# Design review: a nanobody against a Kurthia DUF2508 protein

The target is a DUF2508 domain-containing protein from Kurthia.

Target sequence: MLEKFKVEDAQKAQWLYDSAEDTLAEIQTFLKAGHYAAAEIATEELHDNINQIRMLSKAKKDHDRLVRLAKSLKDKNIQAEVISCTSTHSI

Starting nanobody, numbered sequentially rather than by an antibody scheme: QVQLVESGGGLVQAGGSLRLSCAASGSDLSLKSSGWYRQAPGKQRELVAAIFRSGRTAYADSVKGRFTLSRDNAKNTVYLQMNSLKPEDTAVYYCNVGLGDNYWGQGTQVTVSS

A model of the two together, with the target as the first chain:
Amino acid sequence: MLEKFKVEDAQKAQWLYDSAEDTLAEIQTFLKAGHYAAAEIATEELHDNINQIRMLSKAKKDHDRLVRLAKSLKDKNIQAEVISCTSTHSI
Amino acid sequence: QVQLVESGGGLVQAGGSLRLSCAASGSDLSLKSSGWYRQAPGKQRELVAAIFRSGRTAYADSVKGRFTLSRDNAKNTVYLQMNSLKPEDTAVYYCNVGLGDNYWGQGTQVTVSS
């Protein structure tokens, strides 16, 4: 769970997972009982839950990508500074 | 343990209104789906209205437009406002908390006379 989402999103993600699991079970119950209109509306609730989970997961992936990019650029900048400094003092 | 206390049932003339209440303890209704079922003599228990965690509601076709389900999270209570009541609405009404803590109230009788 935590590795799939940003730390600040962890509680919301858990809430959405719990809601989705409950809603899945309720869809099954409504279908067995013949409550098809209720089952249909429950699929809308499930869709919204899963869509929100997907958006939180995307936000984590985008964040991690930016962190990796920023680290790569910083490492190249540190490497360039070291080379420049070494050349100046050698002469 | 979850406890559900239902109230608001009674005898009413056709066309009248009643408001059912279900106060919960031991379960946070903002974290669960909940709603109302009813059972008339000789019939199976049927869904009347459900409210999901998001506040999204569902209604049986027979009550749509006449009944309104709402939830007050501060009071941990769900309400069923029943308007334009018909003799066919006569039943024992049961409060229900969702499948994770699948609890039922004792039932409250609603009787609609013509």

All structures and binding changes described here are computed predictions, not laboratory observations.

## The CDR loops along the target's helices

Taken as a set, Ser30Asp+Arg53Asp+Arg56Gln is predicted to disfavor binding strongly. In the starting design, CDR2's Arg53 forms a salt bridge with target Asp22, and its Arg56 pairs with target Glu44, Glu45 and Asp48, while CDR1's Ser30 only grazes target Trp15. The mutant cannot be placed reliably on the target. Removing arginines while adding carboxylates probably suits this acidic surface poorly, and the starting design remains the reference.

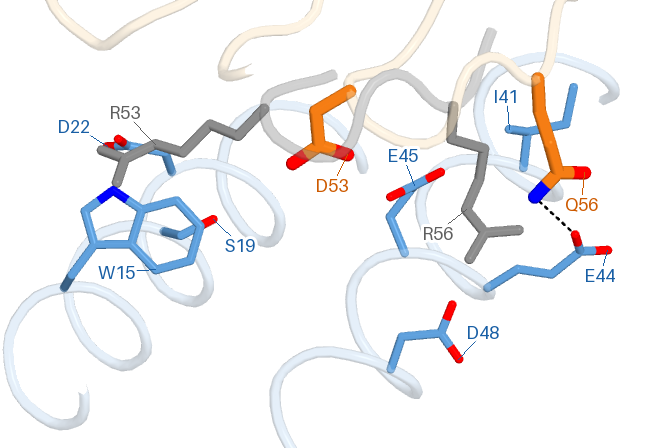
Arg56Gln and Arg53Asp, with old side chains in gray, new ones in orange, and target residues including Asp22, Glu44, Glu45 and Asp48 in blue. Throughout, dashed lines are the polar contacts of just the one model drawn; the discussion ignores those that don't recur across predictions.

Applied to this binder, Leu99His is predicted to be beneficial for binding. The CDR3 leucine rests against target Glu26, and histidine keeps that contact while also reaching target Phe30. The broader packing is the likely source of the gain. This mutant becomes the reference.

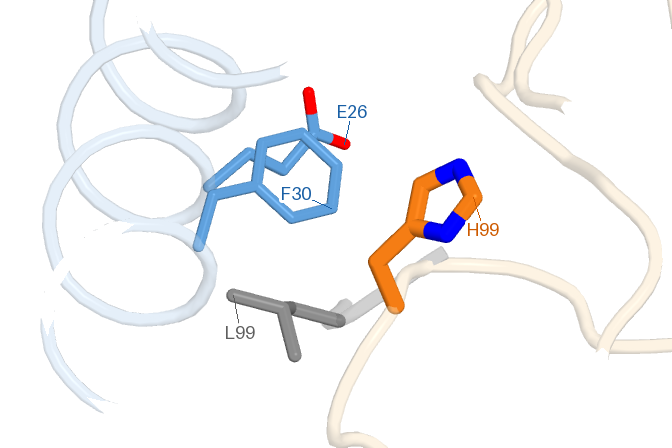
Leu99His beside target Glu26 and Phe30, with the old binder laid onto the new pose.

Under Phe52Asn+Ala58Leu+Gly98Ser, modelled affinity goes down sharply. In the reference, CDR2's Phe52 lies against target Phe30, Ile41, Ala42 and Glu45, and its Ala58 against target Ala38 and Ile41. The mutant docks differently: Asn52 and Leu58 move to the area around target Trp15, and CDR3 position 98, formerly near target Glu26, hydrogen-bonds to target Asp48. The largely nonpolar CDR2 fit seems to be disrupted, though no single replacement can be blamed. None is kept.

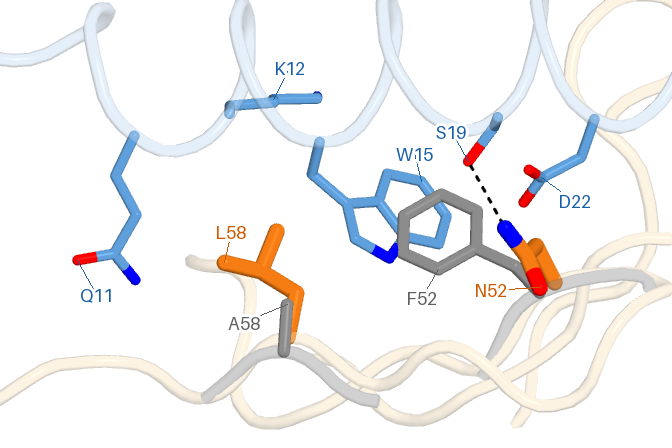
Phe52Asn and Ala58Leu near target Gln11, Lys12, Trp15 and Ser19, with the old binder laid onto the new pose.

As a result of Leu31Gln+Ser33Ile+Arg56Asn, predicted affinity decreases greatly. In CDR1, Ile33 still touches target Glu26 but cannot make serine's hydrogen bond. The binder's Asn56 offers a hydrogen bond to target Glu45 in place of arginine's salt bridges. These losses apparently outweigh a new hydrogen bond from Gln31 to target Trp15 and a new salt bridge from Lys32 to target Asp22. The reference is unchanged.

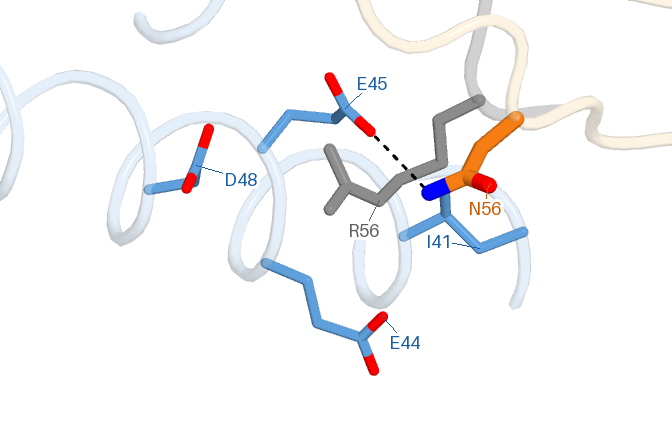
Arg56Asn with target Ile41, Glu44, Glu45 and Asp48.

## CDR1, CDR3 and the surface around target Asp22

Should Leu31Ile+Arg53Pro+His99Met be made, recognition of the target is expected to improve. Ile31 settles against target Trp15, which leucine only brushes, and Met99 keeps histidine's contacts with target Glu26 and Phe30. Pro53 gives up most of arginine's packing and its salt bridge to target Asp22, but the binder's Lys32 takes over that pairing, which may explain why the loss is tolerated. The replacements share the credit and all enter the reference.

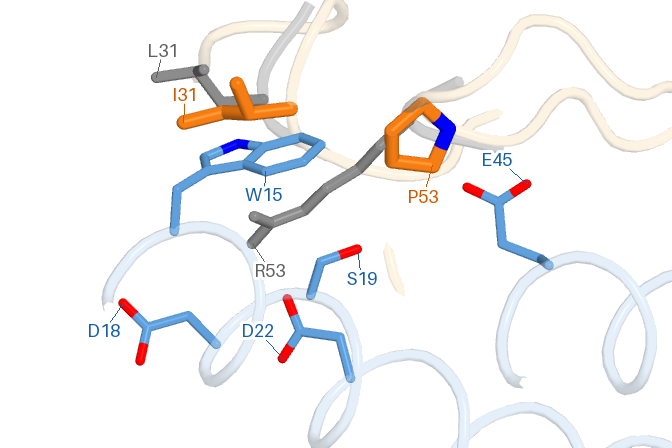
Arg53Pro and Leu31Ile with target Trp15, Asp18, Ser19, Asp22 and Glu45.

Taken on its own, Gly100Ser appears binding-neutral in the prediction. The CDR3 glycine has no lasting contact with the target, and serine only skims target Asp22, presumably too lightly to matter. The reference keeps glycine.

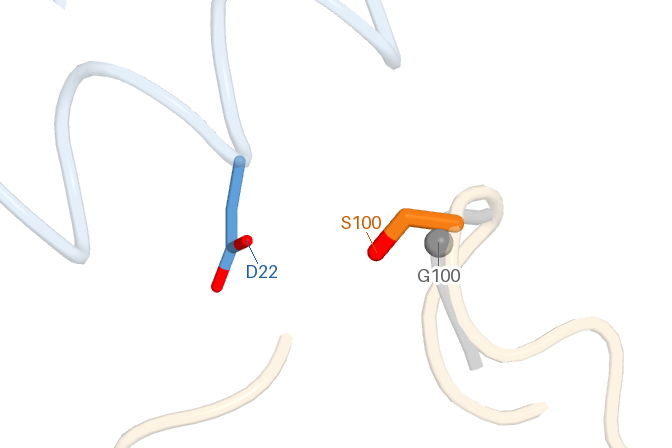
Gly100Ser beside target Asp22.

Applied to the same reference, Lys32Arg is predicted to be detrimental to binding. Either side chain pairs with target Asp22, but with arginine the binder shifts. Its Phe52 leaves target Phe30 and Ile41 for Thr23, and framework Leu47 trades target His35 for Thr29. The cost may lie in this displaced packing, since the salt bridge survives. The mutant is set aside.

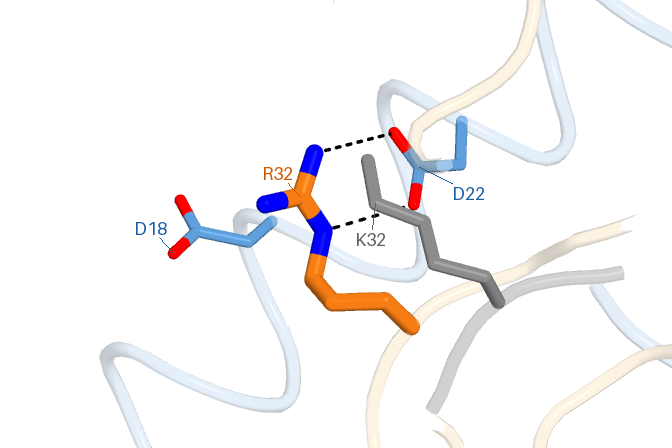
Lys32Arg with target Asp18 and Asp22.

Under Lys32Arg+Thr57Val+Gly100Ser, computed affinity goes up. Arg32 retains the salt bridge to target Asp22, while Ser100 now lies against target Glu21 and makes backbone and side-chain hydrogen bonds with target Asp22. The binder's Met99 gains target Ala25, although its Phe52 loses target Phe30.

Neither Lys32Arg nor Gly100Ser helps alone, and CDR2 position 57 only grazes target Ile41 as either threonine or valine. The new hydrogen bonds plausibly contribute, but the contacts do not reveal the role of Val57, which is not tested separately. The whole combination becomes the reference.

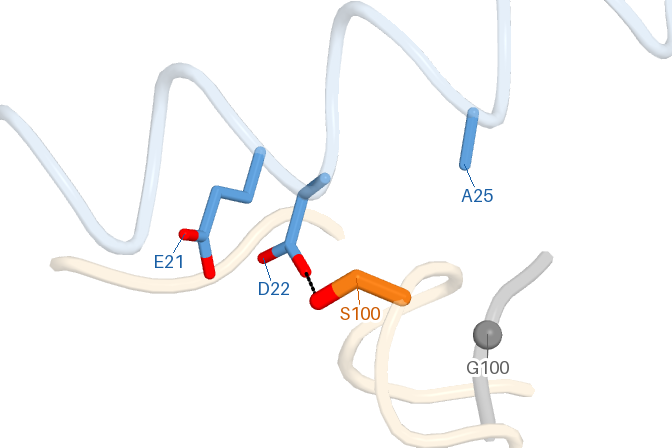
Gly100Ser with target Glu21, Asp22 and Ala25.

## CDR2 and the contacts at target Glu26 and Glu45

As a result of Phe52Ser+Arg56Asn+Val57Thr, predicted affinity decreases steeply. The mutant removes the ring that covers target Ala42 and Glu45, along with the charge that engages target Glu44, Glu45 and Asp48, and it reverts position 57. No dependable binding arrangement emerges. Short, neutral side chains probably cannot supply the packing and charge pairing of the reference, which is retained.

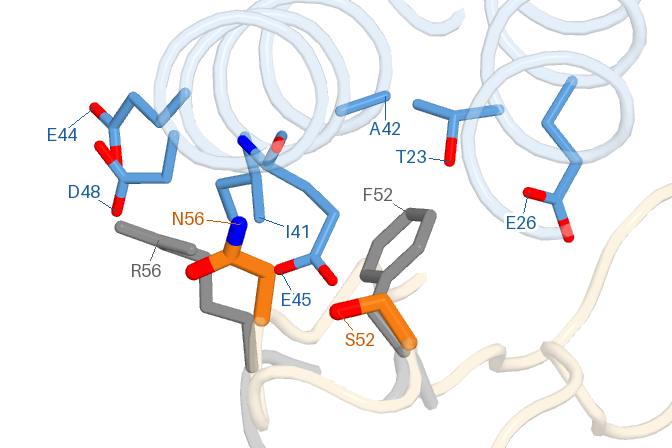
Arg56Asn and Phe52Ser near target Ala42, Glu44, Glu45 and Asp48, with the mutant laid onto the reference pose.

Should Ile31Leu+Ser33Phe+Ser100Ile be made, recognition is expected to deteriorate. Phe33 still touches target Glu26, and Ile100 touches target Glu21 and Asp22, but the serines' hydrogen bonds are gone. Leu31 stays against target Trp15 and adds a backbone hydrogen bond to it. That gain seems insufficient to offset covering carboxylates with nonpolar groups, which displace water without replacing its hydrogen bonds. The reference stands.

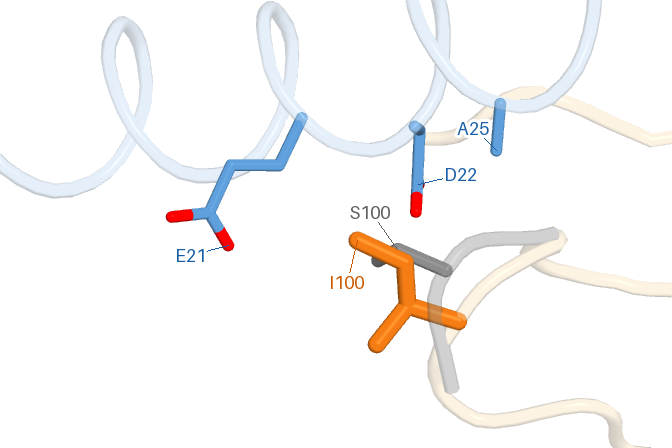
Ser100Ile with target Glu21, Asp22 and Ala25.

Taken together, Ser33Arg+Ser54Lys+Asp101Lys appears to disfavor binding heavily in the model. Arg33 turns the hydrogen bond with target Glu26 into a salt bridge. Lys54 keeps the backbone hydrogen bond to target Glu45 but loses the side-chain one, and CDR3 position 101 has no stable partner before or after. The binder shifts, and its Leu47 and Met99 lose target Phe30 and Ala25, respectively. Extra positive charge apparently cannot make up for a disturbed fit, even on an acidic target. Nothing is carried forward.

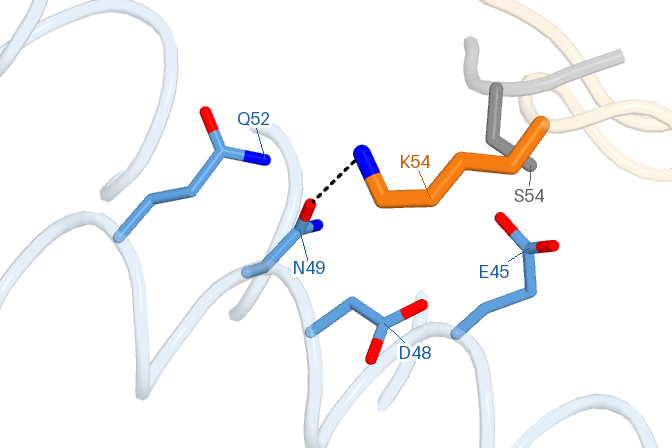
Ser54Lys with target Glu45, Asp48, Asn49 and Gln52.

Applied to this binder, Ala50Phe+Ser54Ala+Ser100Arg is predicted to be highly detrimental to binding. In CDR2, Phe50 presses against target Glu26 and Phe30, which alanine hardly reaches. However, Ala54 retains only the backbone hydrogen bond to target Glu45, and Arg100 merely brushes target Asp22, forming no salt bridge. Loss of the serine hydroxyls is a plausible cause, though bulk at position 50 may also contribute. The reference stays.

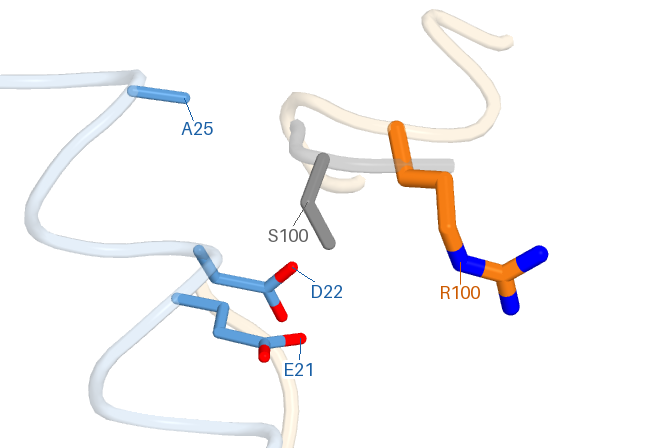
Ser100Arg with target Glu21, Asp22 and Ala25.

Under Ala50Ile+Arg56Tyr+Ser100Thr, modelled affinity goes down by a wide margin. Tyr56 covers much the same surface as arginine and hydrogen-bonds to target Asp48, but forms no salt bridges. Thr100, despite its hydroxyl, loses the bonds to target Asp22 and sits against target Ala25, while Ile50 gains packing with target Phe30. Surface contact again seems a poor substitute for specific polar pairing, and the mutant is dropped.

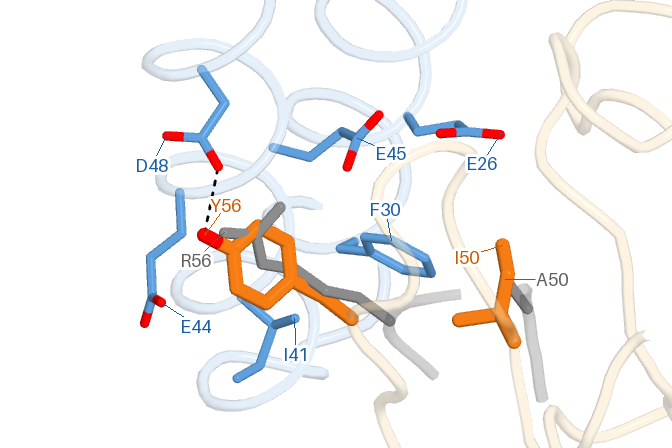
Arg56Tyr and Ala50Ile with target Glu26, Phe30, Ile41, Glu44, Glu45 and Asp48.

As a result of Ser33Thr+Phe52Val+Ala58Lys, computed affinity decreases drastically. The model finds no convincing placement, so only the old contacts offer clues. Valine may be too small to replace the ring against target Ala42, lysine brings a long, charged chain to nonpolar target Ala38 and Ile41, and threonine may disturb the hydrogen bond to target Glu26. The reference is unchanged.

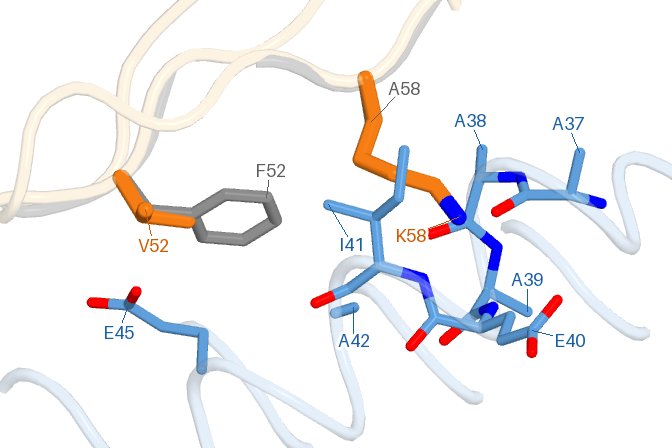
Phe52Val and Ala58Lys near target Ala38, Ile41, Ala42 and Glu45, with the mutant laid onto the reference pose.

## The CDR1 edge and the CDR2 core

Should Asp28Asn be made, recognition is expected to continue essentially unaltered. Neither side chain at this CDR1 position makes lasting contact with the target, which probably explains why removing the negative charge matters so little. The reference keeps Asp28.

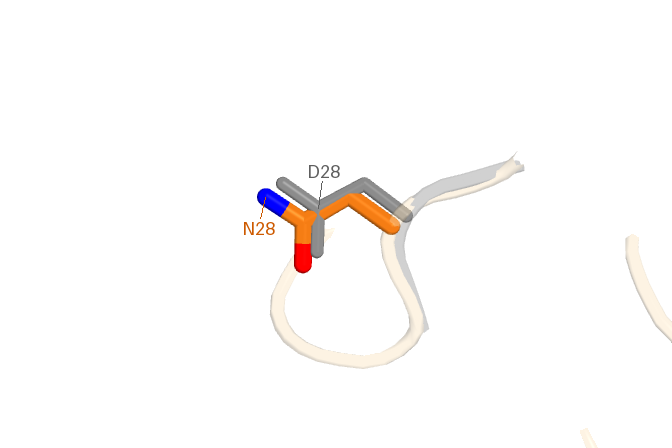
Asp28Asn, with no target residue close enough to be drawn.

Taken as a group, Arg32Lys+Phe52Ile+Arg56Gly is predicted to disfavor binding severely, and the complex has no reliable modelled geometry. Lysine at position 32 pairs with target Asp22 in an earlier reference, so the CDR2 replacements are the likelier cause. Isoleucine changes the shape presented to target Ala42 and Glu45, and glycine leaves no side chain for target Glu44, Glu45 and Asp48. The mutant is not adopted.

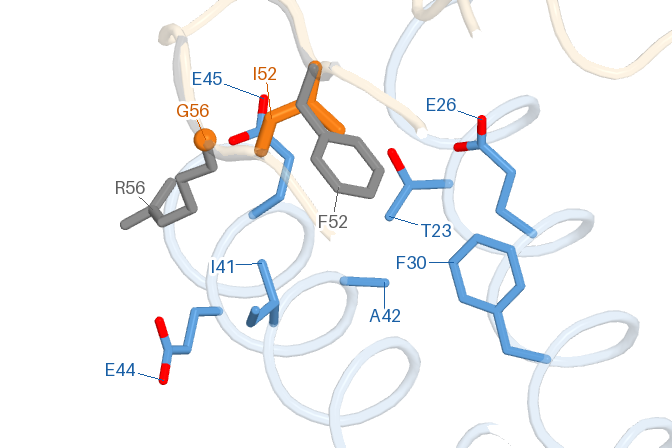
Phe52Ile and Arg56Gly near target Phe30, Ile41, Ala42, Glu44 and Glu45, with the mutant laid onto the reference pose.

## The interface as a whole

The best design carries Leu31Ile+Lys32Arg+Arg53Pro+Thr57Val+Leu99Met+Gly100Ser. It is predicted to bind far better than the starting nanobody, and its interface is modelled with confidence.

Final sequence: QVQLVESGGGLVQAGGSLRLSCAASGSDLSIRSSGWYRQAPGKQRELVAAIFPSGRVAYADSVKGRFTLSRDNAKNTVYLQMNSLKPEDTAVYYCNVGMSDNYWGQGTQVTVSS

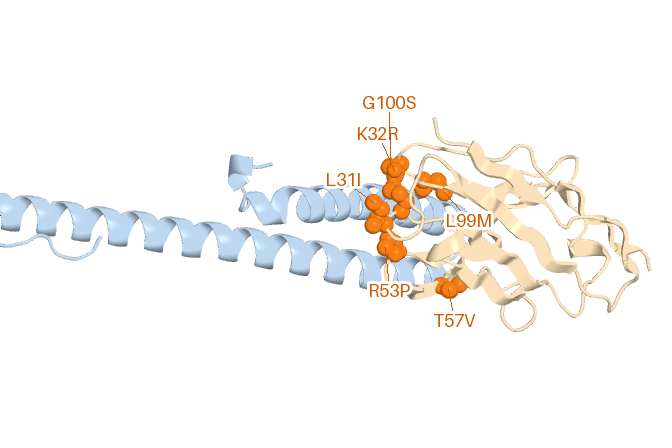
The final complex, with the target in pale blue, the binder in pale orange, and side chains that differ from the start as orange spheres.

The predictions favor a CDR2 with arginine at 56 facing target Glu44, Glu45 and Asp48, phenylalanine at 52 against target Ala42 and Glu45, and a small nonpolar residue at 58 beside target Ala38 and Ile41. Every mutant that replaces the binder's Phe52 or Arg56 fares far worse, although each carries other replacements too. Framework Leu47, which is never varied, covers target Phe30 and His35.

They also favor small hydrogen-bond donors at the target's carboxylates: binder Ser33 for target Glu26, Ser54 for target Glu45 and Ser100 for target Asp22. A basic residue at 32 pairs with that same aspartate, though the binder's Arg32 and Ser100 show a benefit only when combined with Val57. Nonpolar Ile31 against target Trp15 and Met99 against target Ala25 and Glu26 complete the interface.

Judging from combined replacements, the predictions argue against adding acidic residues near this surface, exchanging the contact serines, enlarging positions 50 and 58, or adding positive charge without regard to fit. They favor a binder that meets the target's acidic groups with well-placed basic side chains and serines while keeping its CDR2 packing intact.